# A helical minibinder against acyl-coenzyme A thioesterase 13

The surface covered by this binder combines a helix near the target's N-terminus with a later stretch of helix and loop, mixing hydrophobic and charged side chains. The target is acyl-coenzyme A thioesterase 13 from Pancrustacea, and the 87-residue binder meets it with two helices.

Target sequence: MASRNATKLIQQIMKRVTSVRGFDKNLSKLQIVSAGDGKCTAEMTVDEEHQNRQGTLHAGLTTTLVDIVSANAYFSTKPEDVHMPVSVDINVVFMNAAKVGTHIVIEADTLKMGKKFAFYKVDISNKDTGMLIATGSHTLYVG

Starting binder: SDREAAEAQRAIASELAELAADLVLEYFGRRGPSDEEKRLISRIVKLILRILEVAGRGGKALIPEFERLVREFREAVRRYREAVRRN

Folding the sequences together gives this model.
Amino acid sequence: MASRNATKLIQQIMKRVTSVRGFDKNLSKLQIVSAGDGKCTAEMTVDEEHQNRQGTLHAGLTTTLVDIVSANAYFSTKPEDVHMPVSVDINVVFMNAAKVGTHIVIEADTLKMGKKFAFYKVDISNKDTGMLIATGSHTLYVG
Amino acid sequence: SDREAAEAQRAIASELAELAADLVLEYFGRRGPSDEEKRLISRIVKLILRILEVAGRGGKALIPEFERLVREFREAVRRYREAVRRN
């Protein structure tokens, strides 16, 4: 079964979202690598605008990456079903710091798509070494 | 040529994908969309995904299918905008 490729549509949506003023501008360097069939992979280099006071990826931004990339995974499942989900729960376990200059990869996958709730796993890792930076989950109300 | 047809198809598909993204974001920002608006935005998304797929393959053999999809997409956009105005 050929997977449904939503990558280009999601890339265009993210381009629009990150081009406006406001908080989402902090994601302007996030690149959507692929999206489809309930999965989304994105990449970013941690730059100075992403850092906390210790020069590493800000935990708040890490949480935002879990949120956004899993939402894109949700949309990639059936993009023509233009239903806006509602976040119920976001959980993040921070495992390792990512200093400015670190290349990170964010991978979101559907754990379960139910009638009312959808569940996502998200891993953030160092692209060069494979070291896990954070792991998280996102539960969406989709009913 | 096949190369010229593929390049044109990709350029058109890129322009239409930008339009589709704009419409989707506008749709999510609206309050109280009608059932017709919902149906038409869903059709627009379905059509742009097919257009992007055809453009990714590209070539002269795909011209009839590509042109049909673009016509349907443009008609769906026209009808969507009319439905928004009526609401």

All structures here are computed rather than measured, as is every verdict on whether a mutation strengthens, weakens or maintains binding. Each step mutates the best design so far, initially the starting binder.

## Contacts along both binder helices

Step 1 combines L to E at position 25 with L to S at position 49, and is predicted to impair binding severely. In the starting binder, L25 on helix 1 lies against target I13, R16 and V17, while L49 on helix 2 covers target L9 and P79. The variant cannot be placed reliably. Making two hydrophobic contacts polar is a plausible cause, though their shares cannot be separated.

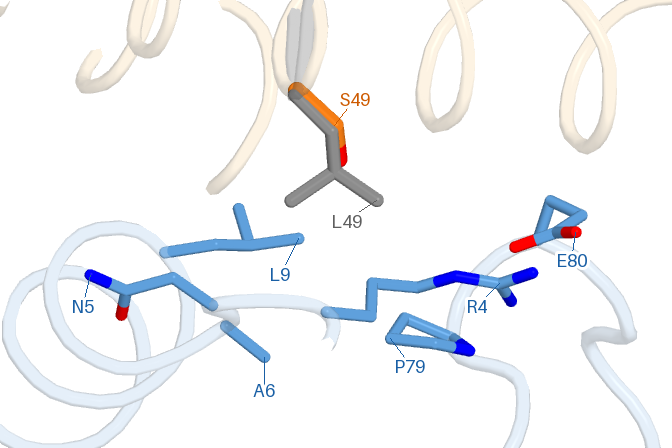
L to S at position 49, laid onto the earlier design's pose, with the old side chain gray, the new one orange and target residues including L9 and P79 blue. Only one of the repeated predictions is pictured each time, with dashes for its possible hydrogen bonds; some don't hold up in repeat predictions, and the text doesn't count them.

Step 2, A to Q at position 21 with F to M at position 28, comes out far behind in the prediction. Binder A21 normally sits against target Q12 and I13, and binder F28 against target F75, V82 and M84. No dependable complex emerges to show which mutation does the damage.

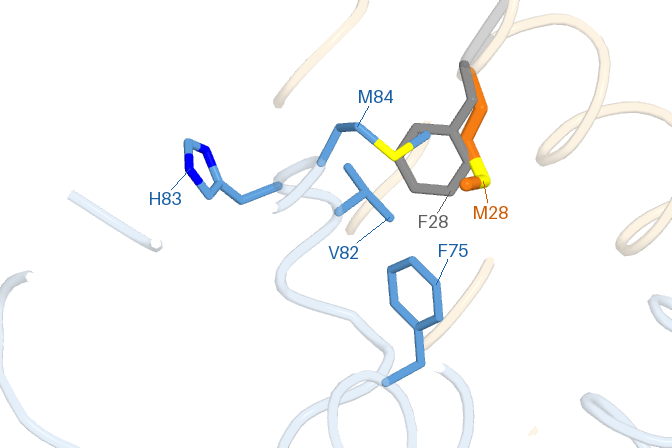
F to M at position 28, superimposed on the earlier pose near target F75, V82 and M84.

Step 3 makes V to M at position 45 and L to K at position 49, and is predicted to impair binding greatly. The methionine keeps target P79 and trades E80 for L9 and F75. The lysine also keeps P79, but leaves L9 and hydrogen-bonds to the backbone of target T77. Meanwhile, binder L25 loses target I13 and binder F28 loses target F75, so the new contacts may come at the expense of helix 1.

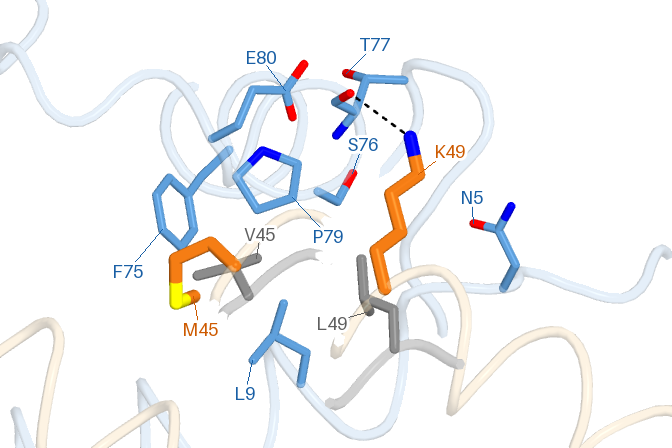
V to M at position 45 and L to K at position 49, with target L9, F75, T77 and P79.

In step 4, L to A at position 25 alone falls far behind in the prediction. Alanine only grazes target R16 and V17 and no longer reaches I13. The binder shifts, picking up other contacts, but its Y27, F28 and I41 all lose target V82. Leucine's bulk therefore seems to help seat the whole interface.

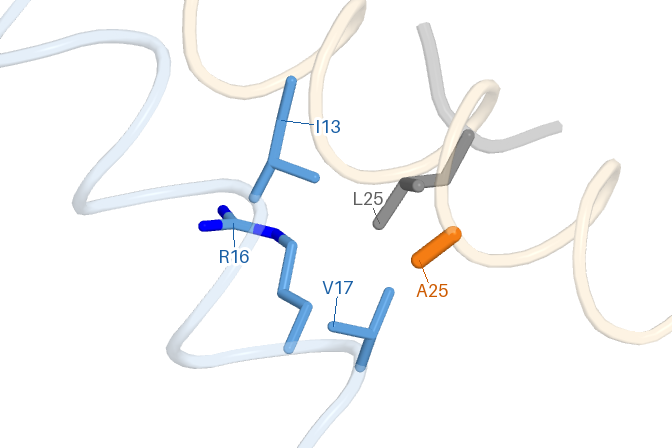
L to A at position 25, facing target I13, R16 and V17.

Step 5 pairs A to I at position 21 with V to L at position 45, and predicted binding is badly impaired. The original residues touch target Q12 and I13, and P79 and E80, respectively; the variant has no trustworthy placement. Both mutations preserve hydrophobicity while adding volume, which suggests crowding at one site or both.

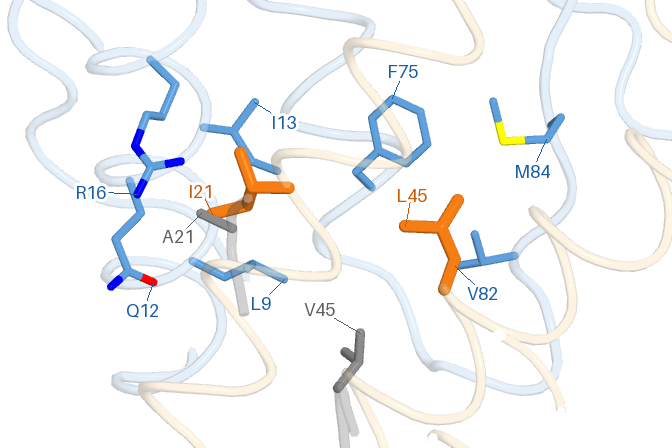
A to I at position 21 and V to L at position 45, among target L9, Q12, I13 and F75.

Step 6, E to N at position 18, leaves predicted binding essentially unchanged. The glutamate only brushes target Q12 and K15, whereas asparagine rests against target R16 and hydrogen-bonds to it. Binder V45 gains target V82, but binder F28 loses target F75. These changes may offset one another, and the mutation is not kept.

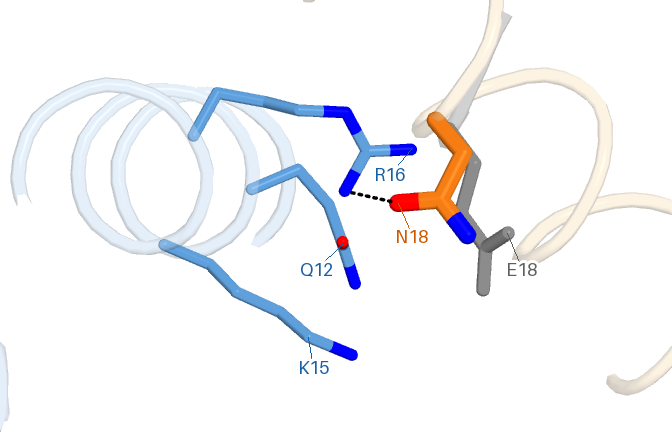
E to N at position 18, near target Q12, K15 and R16.

Step 7, A to E at position 21, is predicted to impair binding sharply. Alanine's fit against target Q12 and I13 gives way to a complex too uncertain to interpret. This time the loss belongs to position 21 alone, where a space suited to a methyl group probably cannot take a longer, charged side chain.

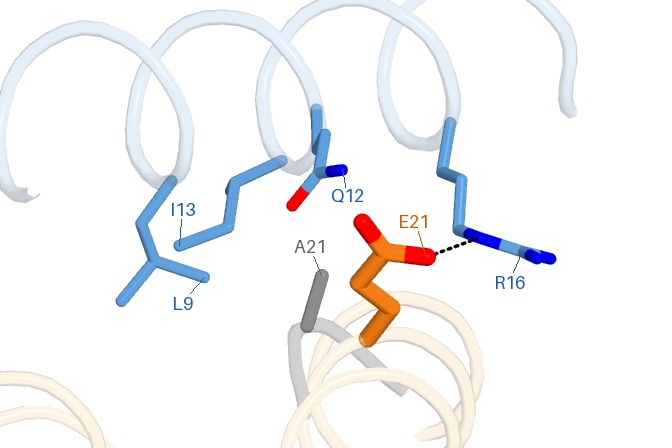
A to E at position 21, with target L9, Q12, I13 and R16.

With L to Y at position 49, step 8 comes out far behind in the prediction. Leucine bridges target L9 and P79, but the tyrosine variant finds no convincing position on the target. Its rigid ring and polar hydroxyl may suit this patch less well than a compact aliphatic group.

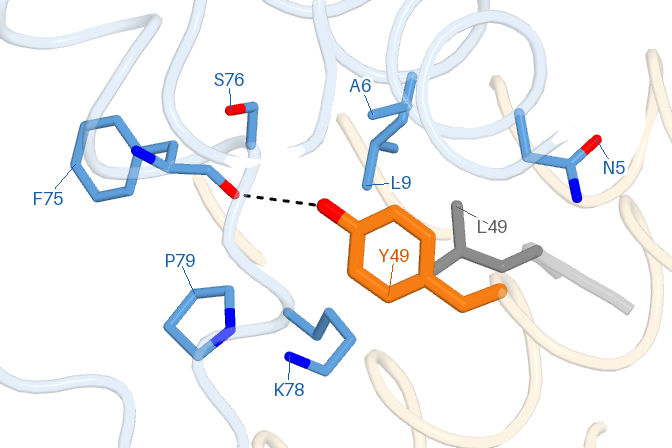
L to Y at position 49, near target L9, F75 and P79.

Step 9 joins A to S at position 21 to S to N at position 42, and is predicted to impair binding heavily. Binder S42 originally hydrogen-bonds to the backbone of target E80. Without a reliable model, the cause could be disruption of that bond, a hydroxyl pressed against target Q12 and I13, or both. The starting binder is still the best design so far.

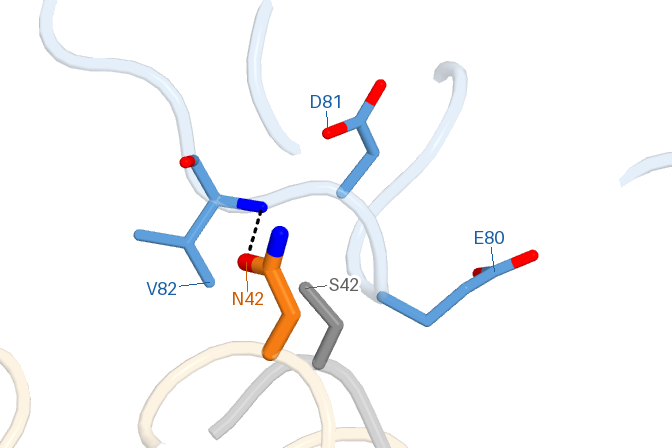
S to N at position 42, beside target E80, D81 and V82.

## The target's V82 loop and the edge around K8

Step 10 combines F to M at position 28 with R to Q at position 50, and is predicted to improve binding greatly. Methionine meets the same target residues as phenylalanine, F75, V82 and M84, and binder V24 now reaches V82 too. Neither residue at position 50 touches the target consistently. A more adaptable side chain or the altered charge could help, but the contacts do not settle the credit. Both mutations are carried forward, and the result points to glutamine at position 21 as the likelier problem in step 2.

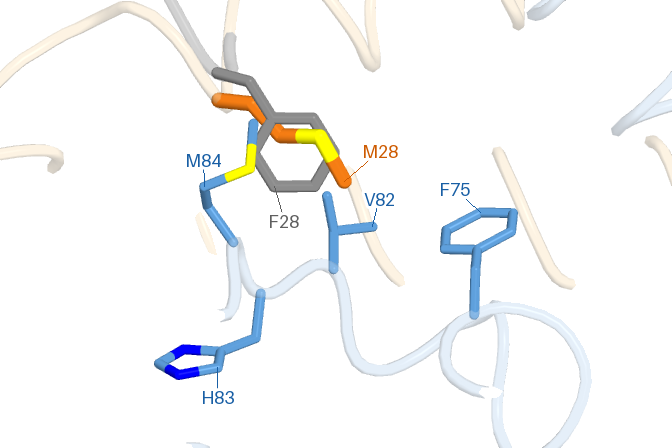
F to M at position 28, against target F75, V82, H83 and M84.

Step 11, A to L at position 17, comes out about level with this new design in the prediction. Alanine scarcely reaches target L9 and Q12, while leucine lies against both and K8. However, binder I48 loses target L9, and binder V24 moves from target V82 to I13. Packing seems merely redistributed, and alanine stays.

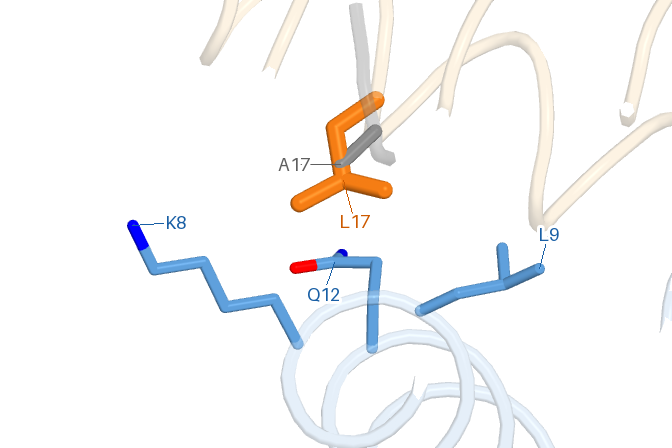
A to L at position 17, alongside target K8, L9 and Q12.

Step 12 makes M to S at position 28 and S to R at position 42, and predicted binding is strongly impaired. The small serine loses target F75 and M84 and only skims V82. Arginine touches target E80 without the former backbone hydrogen bond. Either loss could weaken the modelled hold on this region.

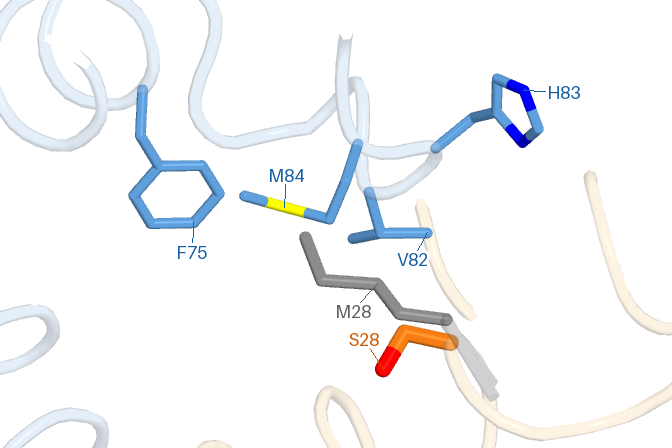
M to S at position 28, opposite target F75, V82 and M84.

In step 13, I to P at position 41 and L to Q at position 52 put the variant far behind in the prediction. The positions retain their respective partners, target V82 and K8, and binder V45 even gains target L9, so the contacts do not explain the drop. Proline may destabilize helix 2, or glutamine may be a poorer match for the aliphatic stem of K8.

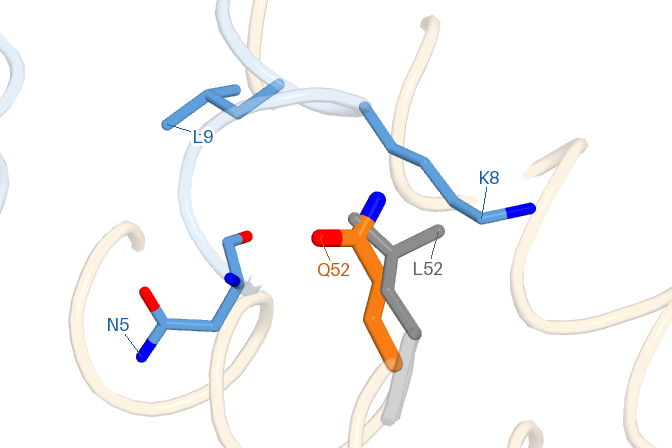
L to Q at position 52, near target N5, K8 and L9.

Step 14, S to Q at position 14 with Y to G at position 27, is predicted to impair binding substantially. Glutamine turns a glancing contact with target Q12 into a hydrogen bond. Glycine, however, gives up the tyrosine's contact with target V82, which binder M28 also loses. Lost loop packing, perhaps compounded by glycine's low helix propensity, plausibly outweighs the new bond, though neither mutation is tested alone.

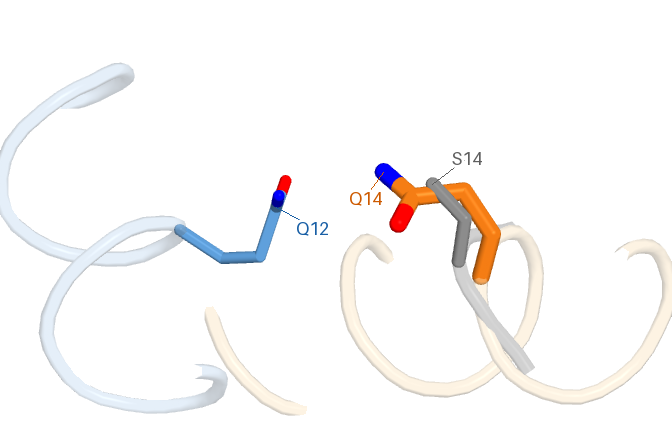
S to Q at position 14, next to target Q12.

## The surface spanning target L9, I13 and M84

Step 15, M to W at position 28, comes out ahead in the prediction. Tryptophan keeps target F75, V82 and M84, extends to I13, and hydrogen-bonds to the backbone of V82. The indole appears well suited here, being broad enough to span helix and loop while offering an NH donor. Binder E18 also settles against target Q12 and forms a salt bridge with R16, although binder K46 loses target E80. The tryptophan joins the best design so far.

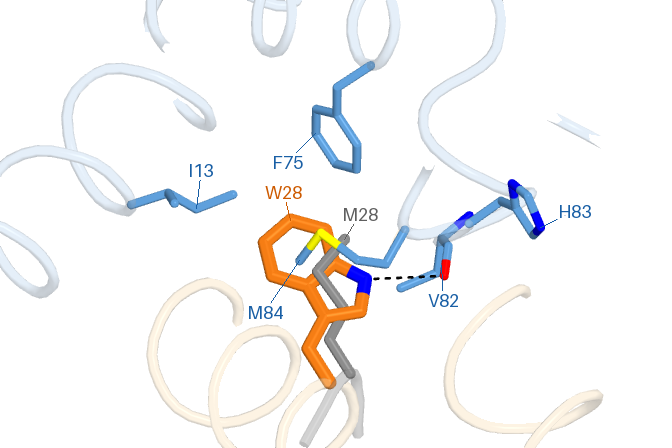
M to W at position 28, among target I13, F75, V82 and M84.

Step 16 pairs A to E at position 17 with L to F at position 25, and is predicted to impair binding severely. Glutamate contacts target K8 and Q12 and hydrogen-bonds to the L9 backbone. Phenylalanine keeps target R16 and V17 but exchanges I13 for V20, while binder E18 swaps its salt bridge to R16 for a backbone hydrogen bond. One or both larger side chains may seat helix 1 less favorably.

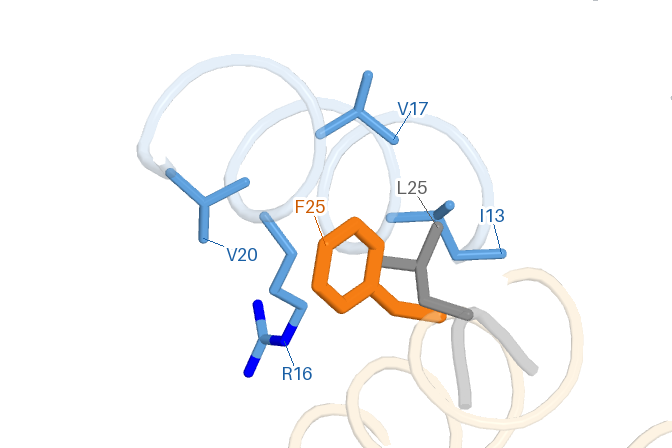
L to F at position 25, with target I13, R16, V17 and V20.

Step 17, I to L at position 48, makes no appreciable difference to predicted binding. Both isomers rest on target L9, which suggests that the exact branching matters little here. Isoleucine is retained.

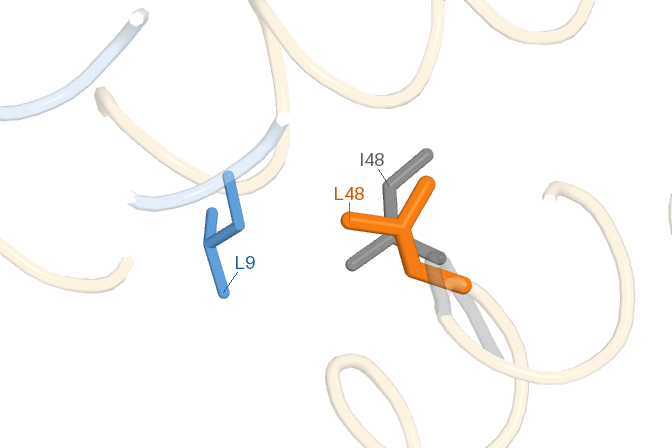
I to L at position 48, beside target L9.

Step 18 combines E to Q at position 18 with W to K at position 28, and comes out far behind in the prediction. Glutamine loses the salt bridge to target R16 and hardly reaches Q12. Lysine still touches target V82 and M84 but loses I13, F75 and the backbone hydrogen bond, and binder V24 and V45 both lose V82. A charge in this hydrophobic patch is probably costly, although the missing salt bridge may contribute.

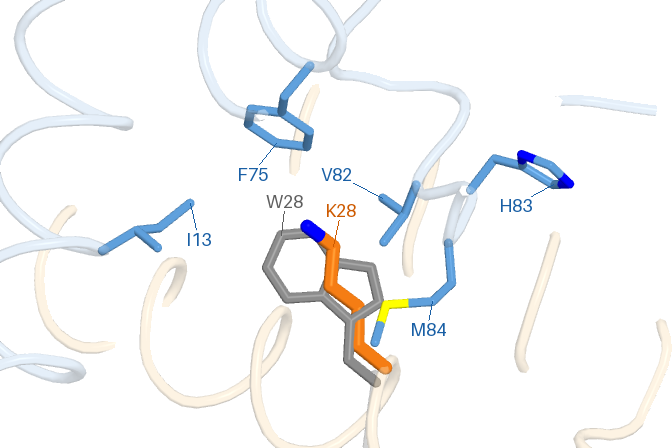
W to K at position 28, facing target I13, F75, V82 and M84.

## The interface as a whole

The best design overall is that of step 15, which comes out far ahead of the start in the prediction and has a confidently modelled interface. Its net mutations are F to W at position 28 and R to Q at position 50.

Final binder: SDREAAEAQRAIASELAELAADLVLEYWGRRGPSDEEKRLISRIVKLILQILEVAGRGGKALIPEFERLVREFREAVRRYREAVRRN

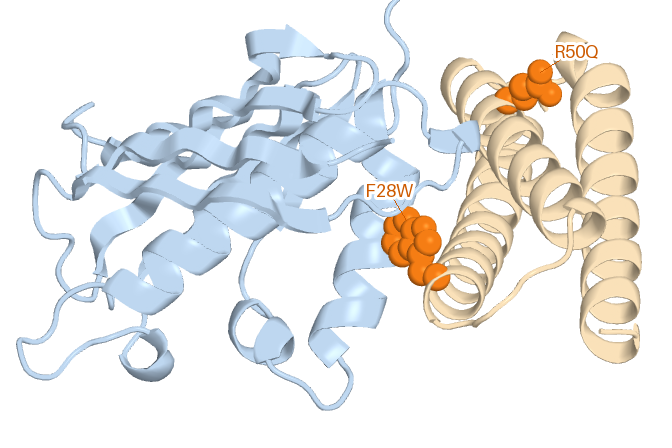
The whole final complex, with the target pale blue, the binder pale orange and the side chains that differ from the start as orange spheres.

The predictions favor a binder that links the target's N-terminal helix to its V82 loop through closely fitted hydrophobic side chains. On binder helix 1, that means a small alanine at position 21, leucine at 25, and a large, mostly nonpolar residue at 28, preferably tryptophan. Binder V24, Y27, I41 and V45 surround target V82. On helix 2, position 49 prefers leucine against target L9 and P79, position 48 accepts isoleucine or leucine, and L52 covers target K8.

Around this core, the favored design pairs its acidic E18 and D22 with target R16, and its S42 with the backbone of target E80. It also carries Q50, whose separate contribution is unknown. The predictions argue against enlarging position 21, shrinking 25, or putting tyrosine at 49. Paired mutations also caution against serine or lysine at 28 or 49, glycine at 27 and proline at 41. An extra hydrogen bond or contact at the rim is not, by itself, expected to improve binding.